# An antibody Fv against a DUF2007 domain-containing protein

## The starting interface

The starting design is an antibody Fv that sits across two helices of its target, a DUF2007 domain-containing protein from Cytophagales. All structures and binding changes described here are a computer model's predictions, not measurements.

Target sequence: MGNWVTVFKEKDRMRAELLKNELENNNIETVILDKVDHNYPVLGIVEIKVLESQKTLAEQIINDFRIDD

Starting design: VH: QVQLVQSGAEVKKPGSSVKVSCKASGGTSRKNRFSWVRQAPGQGLEWMGWIFRTGGLTNYAQKFQGRVIITADESSNTAYMELNSLKSEDTAVYYCAKVEYLRSSGGRYSYANTLAIWGQGTMVTVSS VL: DIVLTQTPLSLPVSLGDQASISCRSSQSLVLSNGNNNLHWYLQKPGQSPKLLIYKASNRASGVPDRFSGSGSGTDFTLKISRVEAEDLGVYFCSQERVANPSTFGAGTKLELK

Folding the sequences together gives this model.
Amino acid sequence: MGNWVTVFKEKDRMRAELLKNELENNNIETVILDKVDHNYPVLGIVEIKVLESQKTLAEQIINDFRIDD
Amino acid sequence: QVQLVQSGAEVKKPGSSVKVSCKASGGTSRKNRFSWVRQAPGQGLEWMGWIFRTGGLTNYAQKFQGRVIITADESSNTAYMELNSLKSEDTAVYYCAKVEYLRSSGGRYSYANTLAIWGQGTMVTVSS
Amino acid sequence: DIVLTQTPLSLPVSLGDQASISCRSSQSLVLSNGNNNLHWYLQKPGQSPKLLIYKASNRASGVPDRFSGSGSGTDFTLKISRVEAEDLGVYFCSQERVANPSTFGAGTKLELK
Repeated sequence: MGNWVTVFKEKDRMRAELLKNELENNNIETVILDKVDHNYPVLGIVEIKVLESQKTLAEQIINDFRIDD
Repeated sequence: QVQLVQSGAEVKKPGSSVKVSCKASGGTSRKNRFSWVRQAPGQGLEWMGWIFRTGGLTNYAQKFQGRVIITADESSNTAYMELNSLKSEDTAVYYCAKVEYLRSSGGRYSYANTLAIWGQGTMVTVSS
Repeated sequence: DIVLTQTPLSLPVSLGDQASISCRSSQSLVLSNGNNNLHWYLQKPGQSPKLLIYKASNRASGVPDRFSGSGSGTDFTLKISRVEAEDLGVYFCSQERVANPSTFGAGTKLELK
């Protein structure tokens, strides 16, 4: 119940899936909206969405999530 | 490797307050969440709350709501736990712990968001 | 809050024995991605807790393969195939969430007969 909001935008689907999995490990329901341009995939954007009530928490978890160590 | 070093043991009277510090040093942990867990003598572990160092977002266990204040200082990479209105049953070892995202030895990324790094503990004794 | 119930509370063993410790949750710990949000710690005398198993069955770095975790949903088990002296101490299960309160089991003391 509530609105879905975008908390992250990513070009790389694999990185988006890793982030989605991390949010779900923290019991935050997460949806990926794939806006990849099928004719020109390098121009596409993948959006990560959560419920508005969890936006602030999700943003903190995303900020903590570091793939490039 | 990141280490959590806590302030020294304290002896307090009932009704007073205690503030325990926890400094992260060594290594370059960029994770912002600090958690506090206590353990009364001979007892199990009891989660008290956490803070995200950046932004200051906190969450407290219901039992401690109203008595515990968890803060952090970004510049010194230090978290603090203050417990007010102390009672004898607050006698315990107080631990800070940090979240760490585990990476497997094979290079695969583990998404376990667990308390992998623990401080040495701070004994707080409440007696008259 | 999610209640974690450990059994037994005390587990006397001889070195070389197999040991088995149970953790039962008042609610399912299955996350939407299929992972089980259940972790195991060992606390040796005078020491801080140390992570052994995360997400029910994954050994933390440096943990010997004689430790194994299993289970799903509400029922979880930690097994030690051959107990060594360094394994003695108190074992805690935990469920750790950011959005909800984290909780620990009461602990199981693994001790010599």

The prefixes H: and L: mark the antibody's heavy and light chains, numbered sequentially rather than by an antibody scheme. Unprefixed residues belong to the target.

CDR-H1 and CDR-H2 meet the helix carrying Leu57, Gln60 and Asp64. The light chain covers the end of the other helix and the following loop, from Asn21 to Asn27, and CDR-H3 reaches both helices. Each step modifies the parent sequence, meaning the best design so far.

## CDR-L1 and the heavy-chain loops

Step 1 combines H:p.Gly55Tyr, H:p.Tyr109Pro, L:p.Leu31Tyr and L:p.Asn33Pro, and is predicted to weaken binding. The variant cannot be placed reliably. In the parent, H:Tyr109 rests on Phe65, L:Leu31 lies against Asn25 and Asn27, and L:Asn33 hydrogen-bonds to Asn21 and Asn25. Proline cannot make those side-chain bonds, though no swap can be singled out.

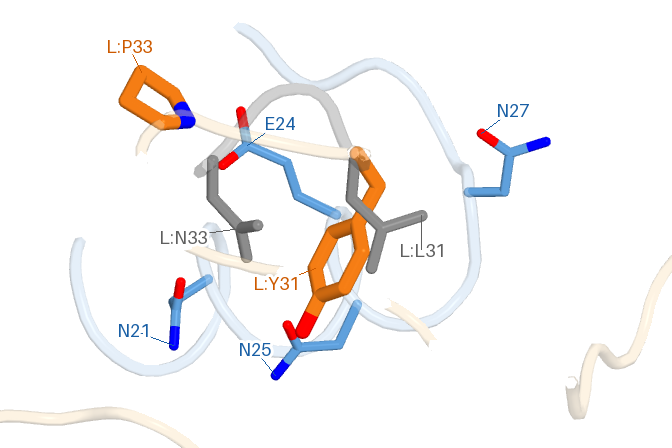
L:p.Leu31Tyr and L:p.Asn33Pro overlaid on the parent pose near Asn21, Glu24, Asn25 and Asn27, with old side chains gray, new ones orange and target residues blue. These views use one predicted model apiece and draw its polar contacts as dashes; the discussion ignores those that don't recur across predictions.

In step 2, L:p.Ser32Pro is expected to enhance affinity greatly. Serine only grazes Glu24, whereas proline fits against Glu24, Asn27 and Glu29. Its ring probably supplies contact surface while stiffening CDR-L1. H:Tyr111 also gains a hydrogen bond to Glu22, although L:Val98 leaves Ile61 and L:Asn100 loses its bond to Asn27. This variant becomes the parent sequence.

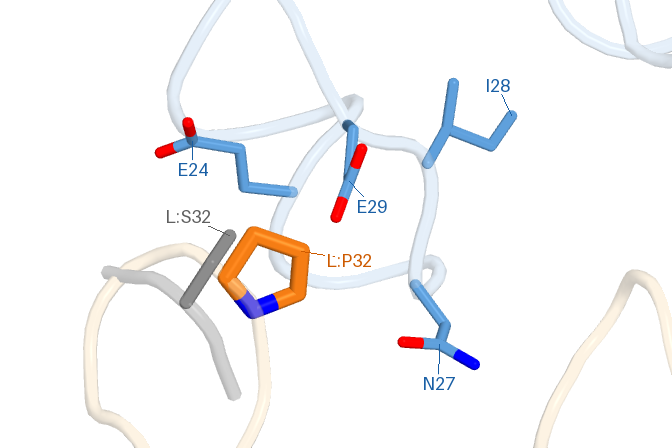
L:p.Ser32Pro beside Glu24, Asn27, Ile28 and Glu29.

With H:p.Phe52Thr, H:p.Thr54Arg, H:p.Tyr101His and L:p.Pro32Ala, step 3 is far less likely to bind, by the model. No dependable pose emerges. The swaps remove the proline ring, the aromatic ring covering Leu57, Gln60 and Ile61, and the threonine bonded to Gln60, and any of these losses could matter.

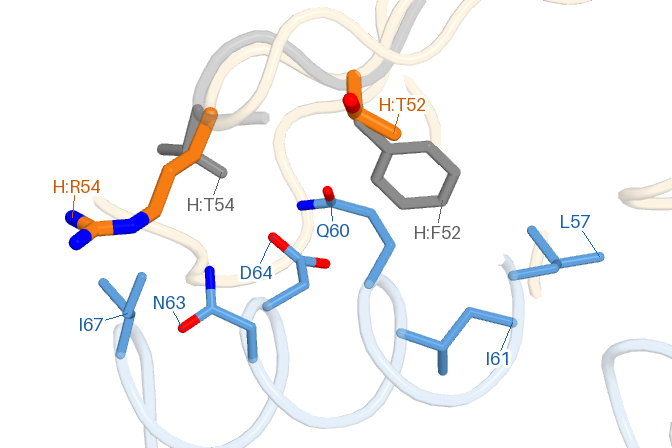
H:p.Phe52Thr and H:p.Thr54Arg overlaid on the parent pose near Leu57, Gln60 and Asp64.

Step 4 brings H:p.Phe52Leu, H:p.Leu57Met, H:p.Tyr111Asn and H:p.Asn113Tyr, which are predicted to weaken binding sharply. The placement is again uncertain. The first two alter the hydrophobic cover over Leu57, while the others replace hydrogen-bond partners of Glu22 and the Asn25 backbone.

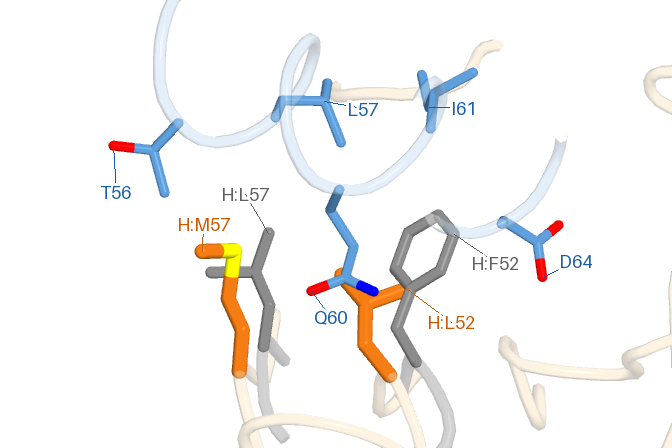
H:p.Leu57Met and H:p.Phe52Leu overlaid on the parent pose near Thr56, Leu57, Gln60 and Ile61.

## CDR-H1, CDR-H3 and CDR-L3

Step 5, H:p.Lys31Ser alone, is expected to reduce affinity. The lysine lightly contacts Glu22, Asp64, Phe65 and Asp68, while serine brushes only Asp64. The pose shifts and H:Tyr111 loses Glu22. A positive charge near these acids may help hold this parent in position.

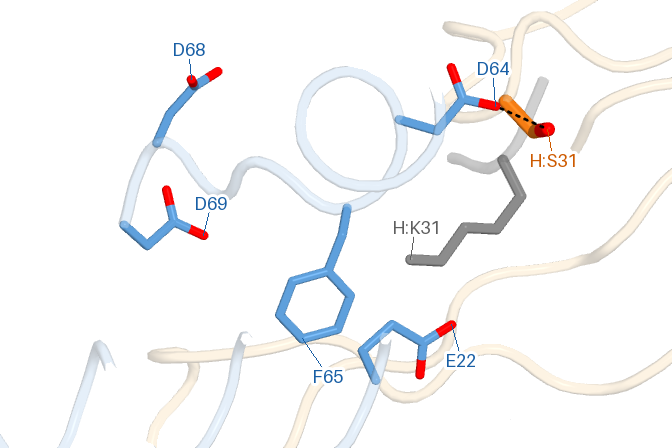
H:p.Lys31Ser with Glu22, Asp64, Phe65, Asp68 and Asp69.

Step 6 joins H:p.Lys31Ser with H:p.Ser104Tyr, H:p.Tyr111Lys and L:p.Arg97Ala, and is predicted to strengthen binding. The pose moves, and H:Tyr104 lies on Leu18, a hydrophobic partner suited to its ring, where serine had no lasting contact. H:Lys111 gives up Glu22, and L:Ala97 meets Asn26 where arginine met Asn27.

The backbones of H:Gly106 and H:Ser110 now bond to Arg15 and Glu22, and H:Tyr109 regains Phe65, while CDR-H2 loses some contact with Leu57. Since H:p.Lys31Ser alone is unfavorable, the gain presumably comes from the other swaps or their combination. All four enter the parent sequence.

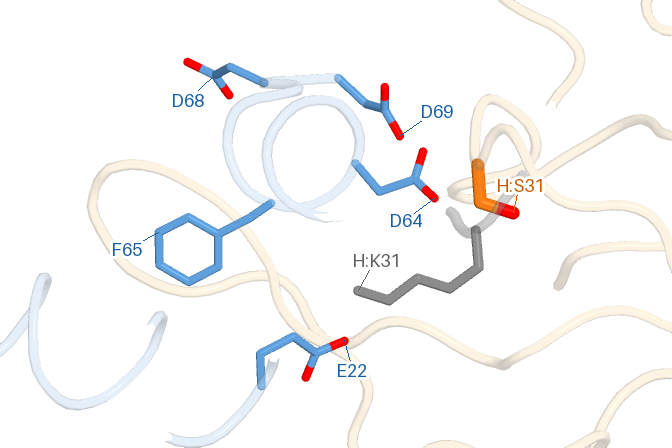
H:p.Lys31Ser shown with Glu22, Asp64, Phe65, Asp68 and Asp69.

In step 7, H:p.Arg30Ser leaves predicted binding about the same. Arginine only skims Asp64, Ile67 and Asp69, and serine makes no lasting contact, suggesting a peripheral position. The parent is retained.

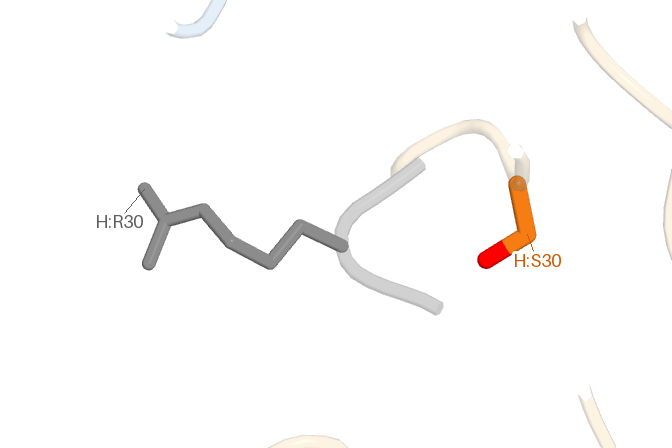
H:p.Arg30Ser with the parent overlaid on the new pose and no target residue close enough to draw.

Step 8 introduces H:p.Thr28Asn, H:p.Arg103Tyr, L:p.Pro32Ala and L:p.Ala97Ser, and is expected to reduce affinity substantially. H:Arg103 forms a salt bridge with Asp68, which the neutral tyrosine exchanges for contact with Ile67. L:Ala32 keeps Glu24 but loses Glu29. Backbone bonds from H:Gly106 to Arg15 and L:Ala99 to Asn26 also disappear, so several causes are plausible.

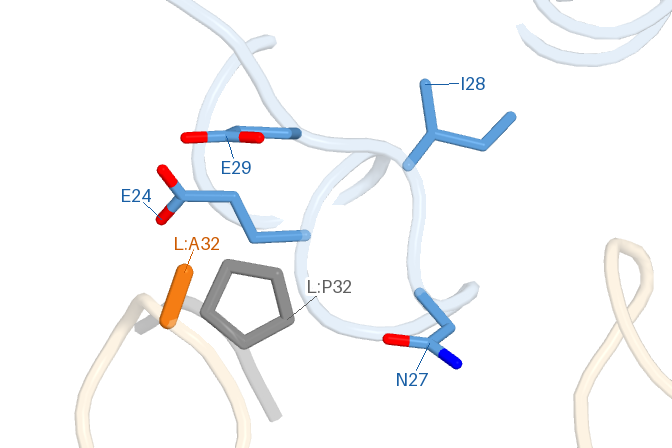
L:p.Pro32Ala beside Glu24, Asn27, Ile28 and Glu29.

## Around the Glu24–Glu29 segment

L:p.Leu31Arg, in step 9, makes the antibody much less likely to bind, by the model. Leucine sits against Asn25 and Asn27, whereas arginine contacts Glu24 and Asn27 without forming a salt bridge. CDR-H3 loses its bonds to Arg15 and Glu22, which new heavy-chain contacts with Asp64 apparently cannot offset.

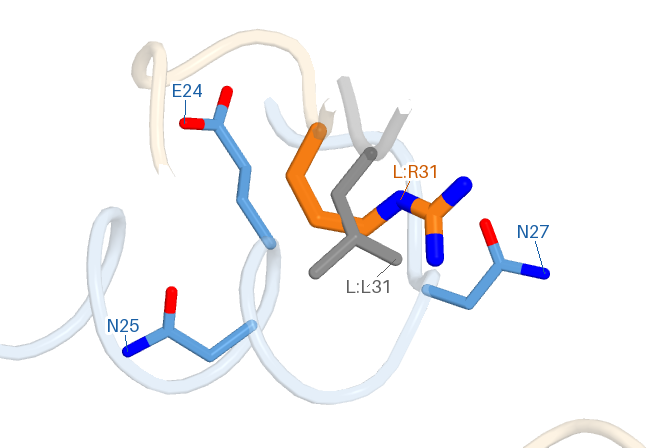
L:p.Leu31Arg beside Glu24, Asn25 and Asn27.

Step 10 makes H:p.Asn32Leu, H:p.Tyr104Asn, H:p.Asn113Gln and L:p.Leu31Tyr, with binding predicted to weaken markedly. L:Tyr31 keeps leucine's partners, but H:Leu32 holds Asp64 only through its backbone, lacking an amide side chain. H:Asn104 loses Leu18 and H:Gln113 loses Asn25. Backbone bonds to Arg15, Glu22 and Asn26 also go, despite some gains elsewhere.

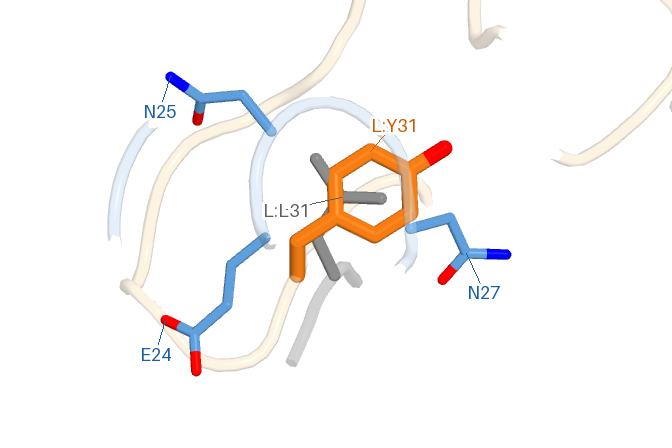
L:p.Leu31Tyr beside Glu24, Asn25 and Asn27.

For step 11, L:p.Leu31His is expected to reduce affinity considerably. Histidine adds hydrogen bonds to Asn27 and the backbones of Glu24 and Asn25, so the contacts do not explain the result. One possibility is that compact, nonpolar leucine fits here without the cost of stripping water from a polar group.

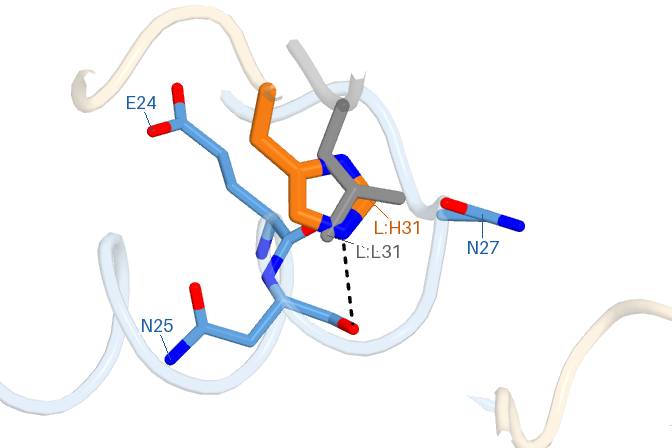
L:p.Leu31His beside Glu24, Asn25 and Asn27.

The step 12 variant, carrying H:p.Ser31Arg, H:p.Phe52Leu, H:p.Tyr109Val and L:p.Pro32His, is far less likely to bind, by the model. Its position on the target is unresolved. It replaces the rings that meet Gln60, Phe65 and the Glu24/Glu29 pair, and their separate contributions are unknown.

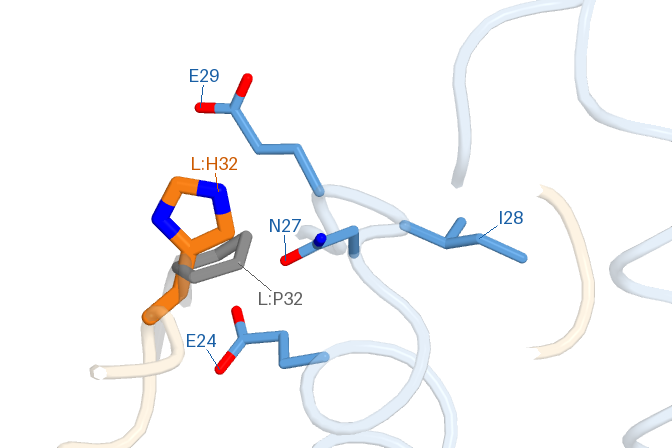
L:p.Pro32His with Glu24, Asn27, Ile28 and Glu29.

In step 13, H:p.Leu57Ile, H:p.Tyr101Phe, H:p.Ser110His and L:p.Pro32Asn are predicted to weaken binding greatly. H:Ile57 adds contact with Gln60, but H:Phe101, lacking the hydroxyl, no longer hydrogen-bonds to Asp64. H:His110 loses the backbone bond to Glu22, L:Asn32 loses Glu29, and H:Gly106 releases Arg15. The damage may be cumulative.

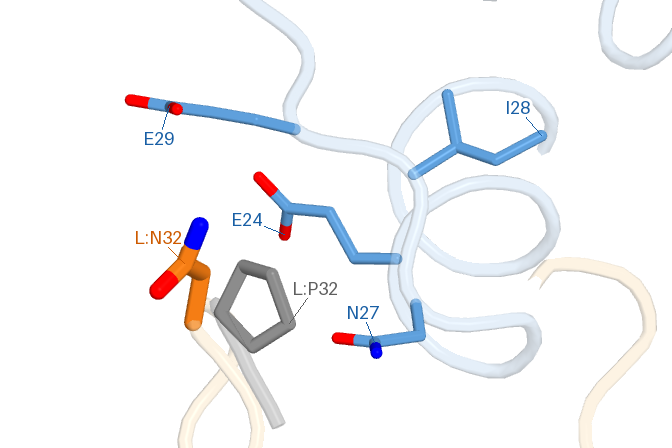
L:p.Pro32Asn beside Glu24, Asn27, Ile28 and Glu29.

Step 14 groups H:p.Arg33Lys, H:p.Leu57Ser, L:p.Leu31Phe and L:p.Lys55Arg, and a large reduction in affinity is expected. L:Phe31 preserves leucine's contacts and L:Arg55 settles against Asn25. However, the small H:Ser57 only grazes Thr56, which leucine covered, and the Arg15 bond is lost. No single cause is isolated.

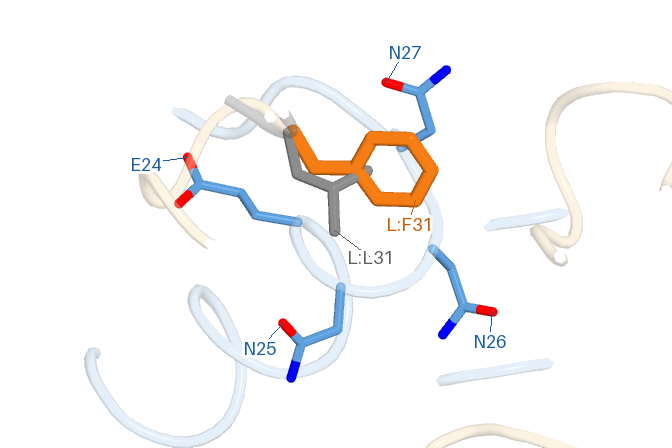
L:p.Leu31Phe beside Glu24, Asn25, Asn26 and Asn27.

## The Gln60 face, Asn25 and the target's tail

Step 15, H:p.Phe52Asn, is predicted to weaken binding. Asparagine keeps phenylalanine's contact with Gln60 and adds a hydrogen bond. The contacts offer no clear reason, though a broad nonpolar ring may suit this helix face better.

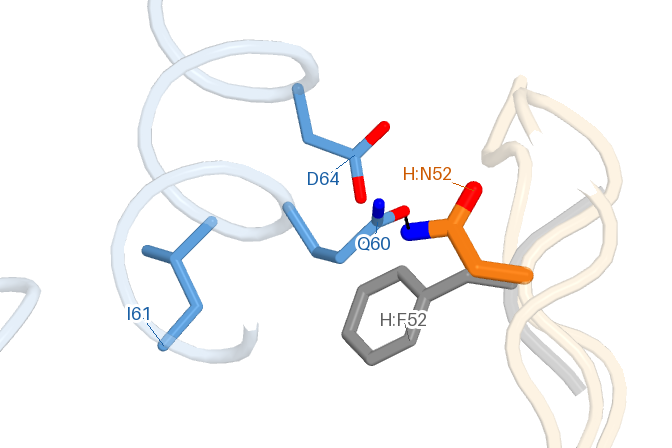
H:p.Phe52Asn beside Gln60, Ile61 and Asp64.

With L:p.Asn35Asp in step 16, the design is much less likely to bind, by the model. The hydrogen bond to Asn25 vanishes, the pose shifts, and CDR-H3 loses its contacts with Arg15, Glu22 and Asn25. Aspartate is similar in size, but it lacks the amide donor and brings negative charge toward an acidic target, which may explain the effect.

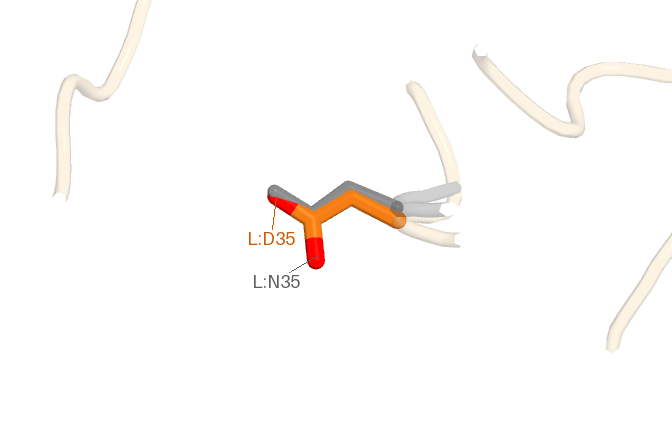
L:p.Asn35Asp with the parent overlaid on the new pose and no target residue close enough to draw.

Step 17 combines H:p.Arg30Leu, H:p.Phe52Leu, H:p.Tyr104Phe and H:p.Arg108Ser, and is expected to reduce affinity steeply. H:Arg108 bonds to the backbones of Asp64 and Phe65, lies along Ile67 and forms a salt bridge with Asp69. Serine does none of this. H:Leu52 still meets Gln60, but H:Phe104 loses Leu18 and the Arg15 bond goes, so the arginine is only one candidate cause.

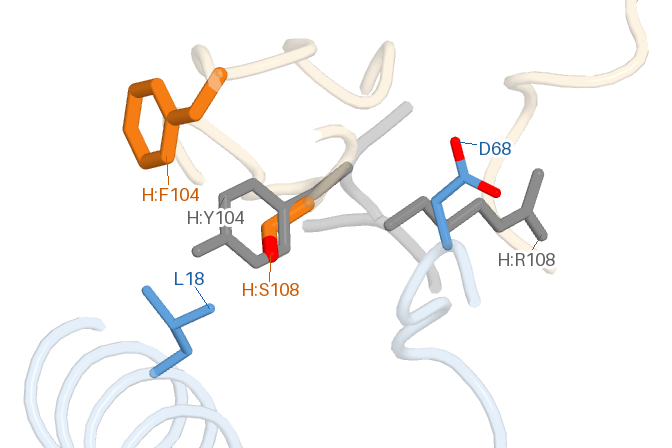
H:p.Arg108Ser and H:p.Tyr104Phe with Leu18 and Asp68, the parent overlaid on the new pose.

In step 18, H:p.Phe52Arg is predicted to weaken binding severely. The ring against Gln60 gives way to a long, charged chain, and the model finds no reliable placement. As with asparagine, a polar side chain seems a poor substitute here.

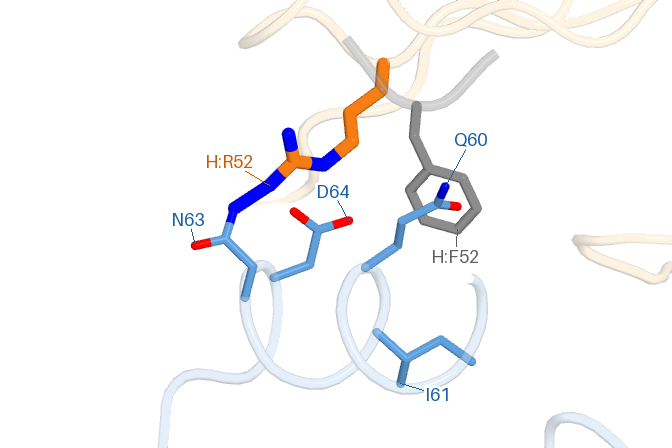
H:p.Phe52Arg with Gln60, Ile61, Asn63 and Asp64.

## The overall interface

The best design is the step 6 variant, carrying L:p.Ser32Pro, H:p.Lys31Ser, H:p.Ser104Tyr, H:p.Tyr111Lys and L:p.Arg97Ala. It is predicted to bind far more strongly than the start, with moderate confidence in its interface.

Final design: VH: QVQLVQSGAEVKKPGSSVKVSCKASGGTSRSNRFSWVRQAPGQGLEWMGWIFRTGGLTNYAQKFQGRVIITADESSNTAYMELNSLKSEDTAVYYCAKVEYLRYSGGRYSKANTLAIWGQGTMVTVSS VL: DIVLTQTPLSLPVSLGDQASISCRSSQSLVLPNGNNNLHWYLQKPGQSPKLLIYKASNRASGVPDRFSGSGSGTDFTLKISRVEAEDLGVYFCSQEAVANPSTFGAGTKLELK

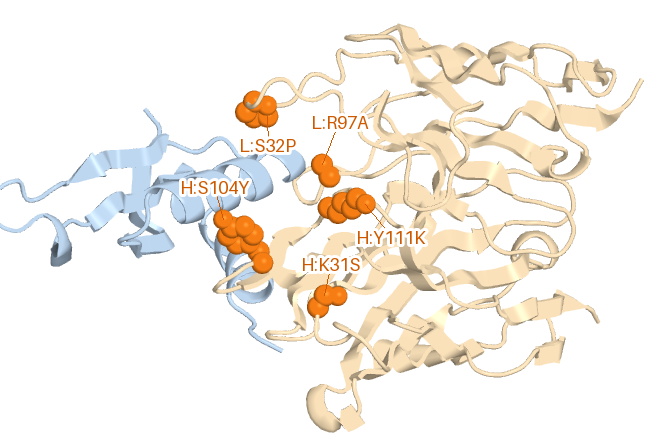
The final complex, with the target pale blue, the antibody pale orange and side chains that differ from the start as orange spheres.

The predictions favor a closely fitted CDR-L1, with L:Pro32 against Glu24 and Glu29, L:Leu31 against Asn25 and Asn27, and the neutral amide of L:Asn35 bonded to Asn25. On the other helix they favor the aromatic H:Phe52 over Gln60. Single swaps support each of these choices.

Support for the rest comes from contacts and combined swaps. Asp64 takes hydrogen bonds from H:Asn32 and H:Tyr101, while Asp68 and Asp69 pair with H:Arg103 and H:Arg108. Leu18 and Phe65 take the rings of H:Tyr104 and H:Tyr109, and the CDR-H3 backbone holds Arg15 and Glu22.

The model disfavors arginine or histidine in place of L:Leu31, polar replacements for H:Phe52, and aspartate in place of L:Asn35. An extra hydrogen bond does not by itself improve predicted binding, and many unfavorable variants loosen CDR-H3's hold on Arg15 even when the swap lies elsewhere.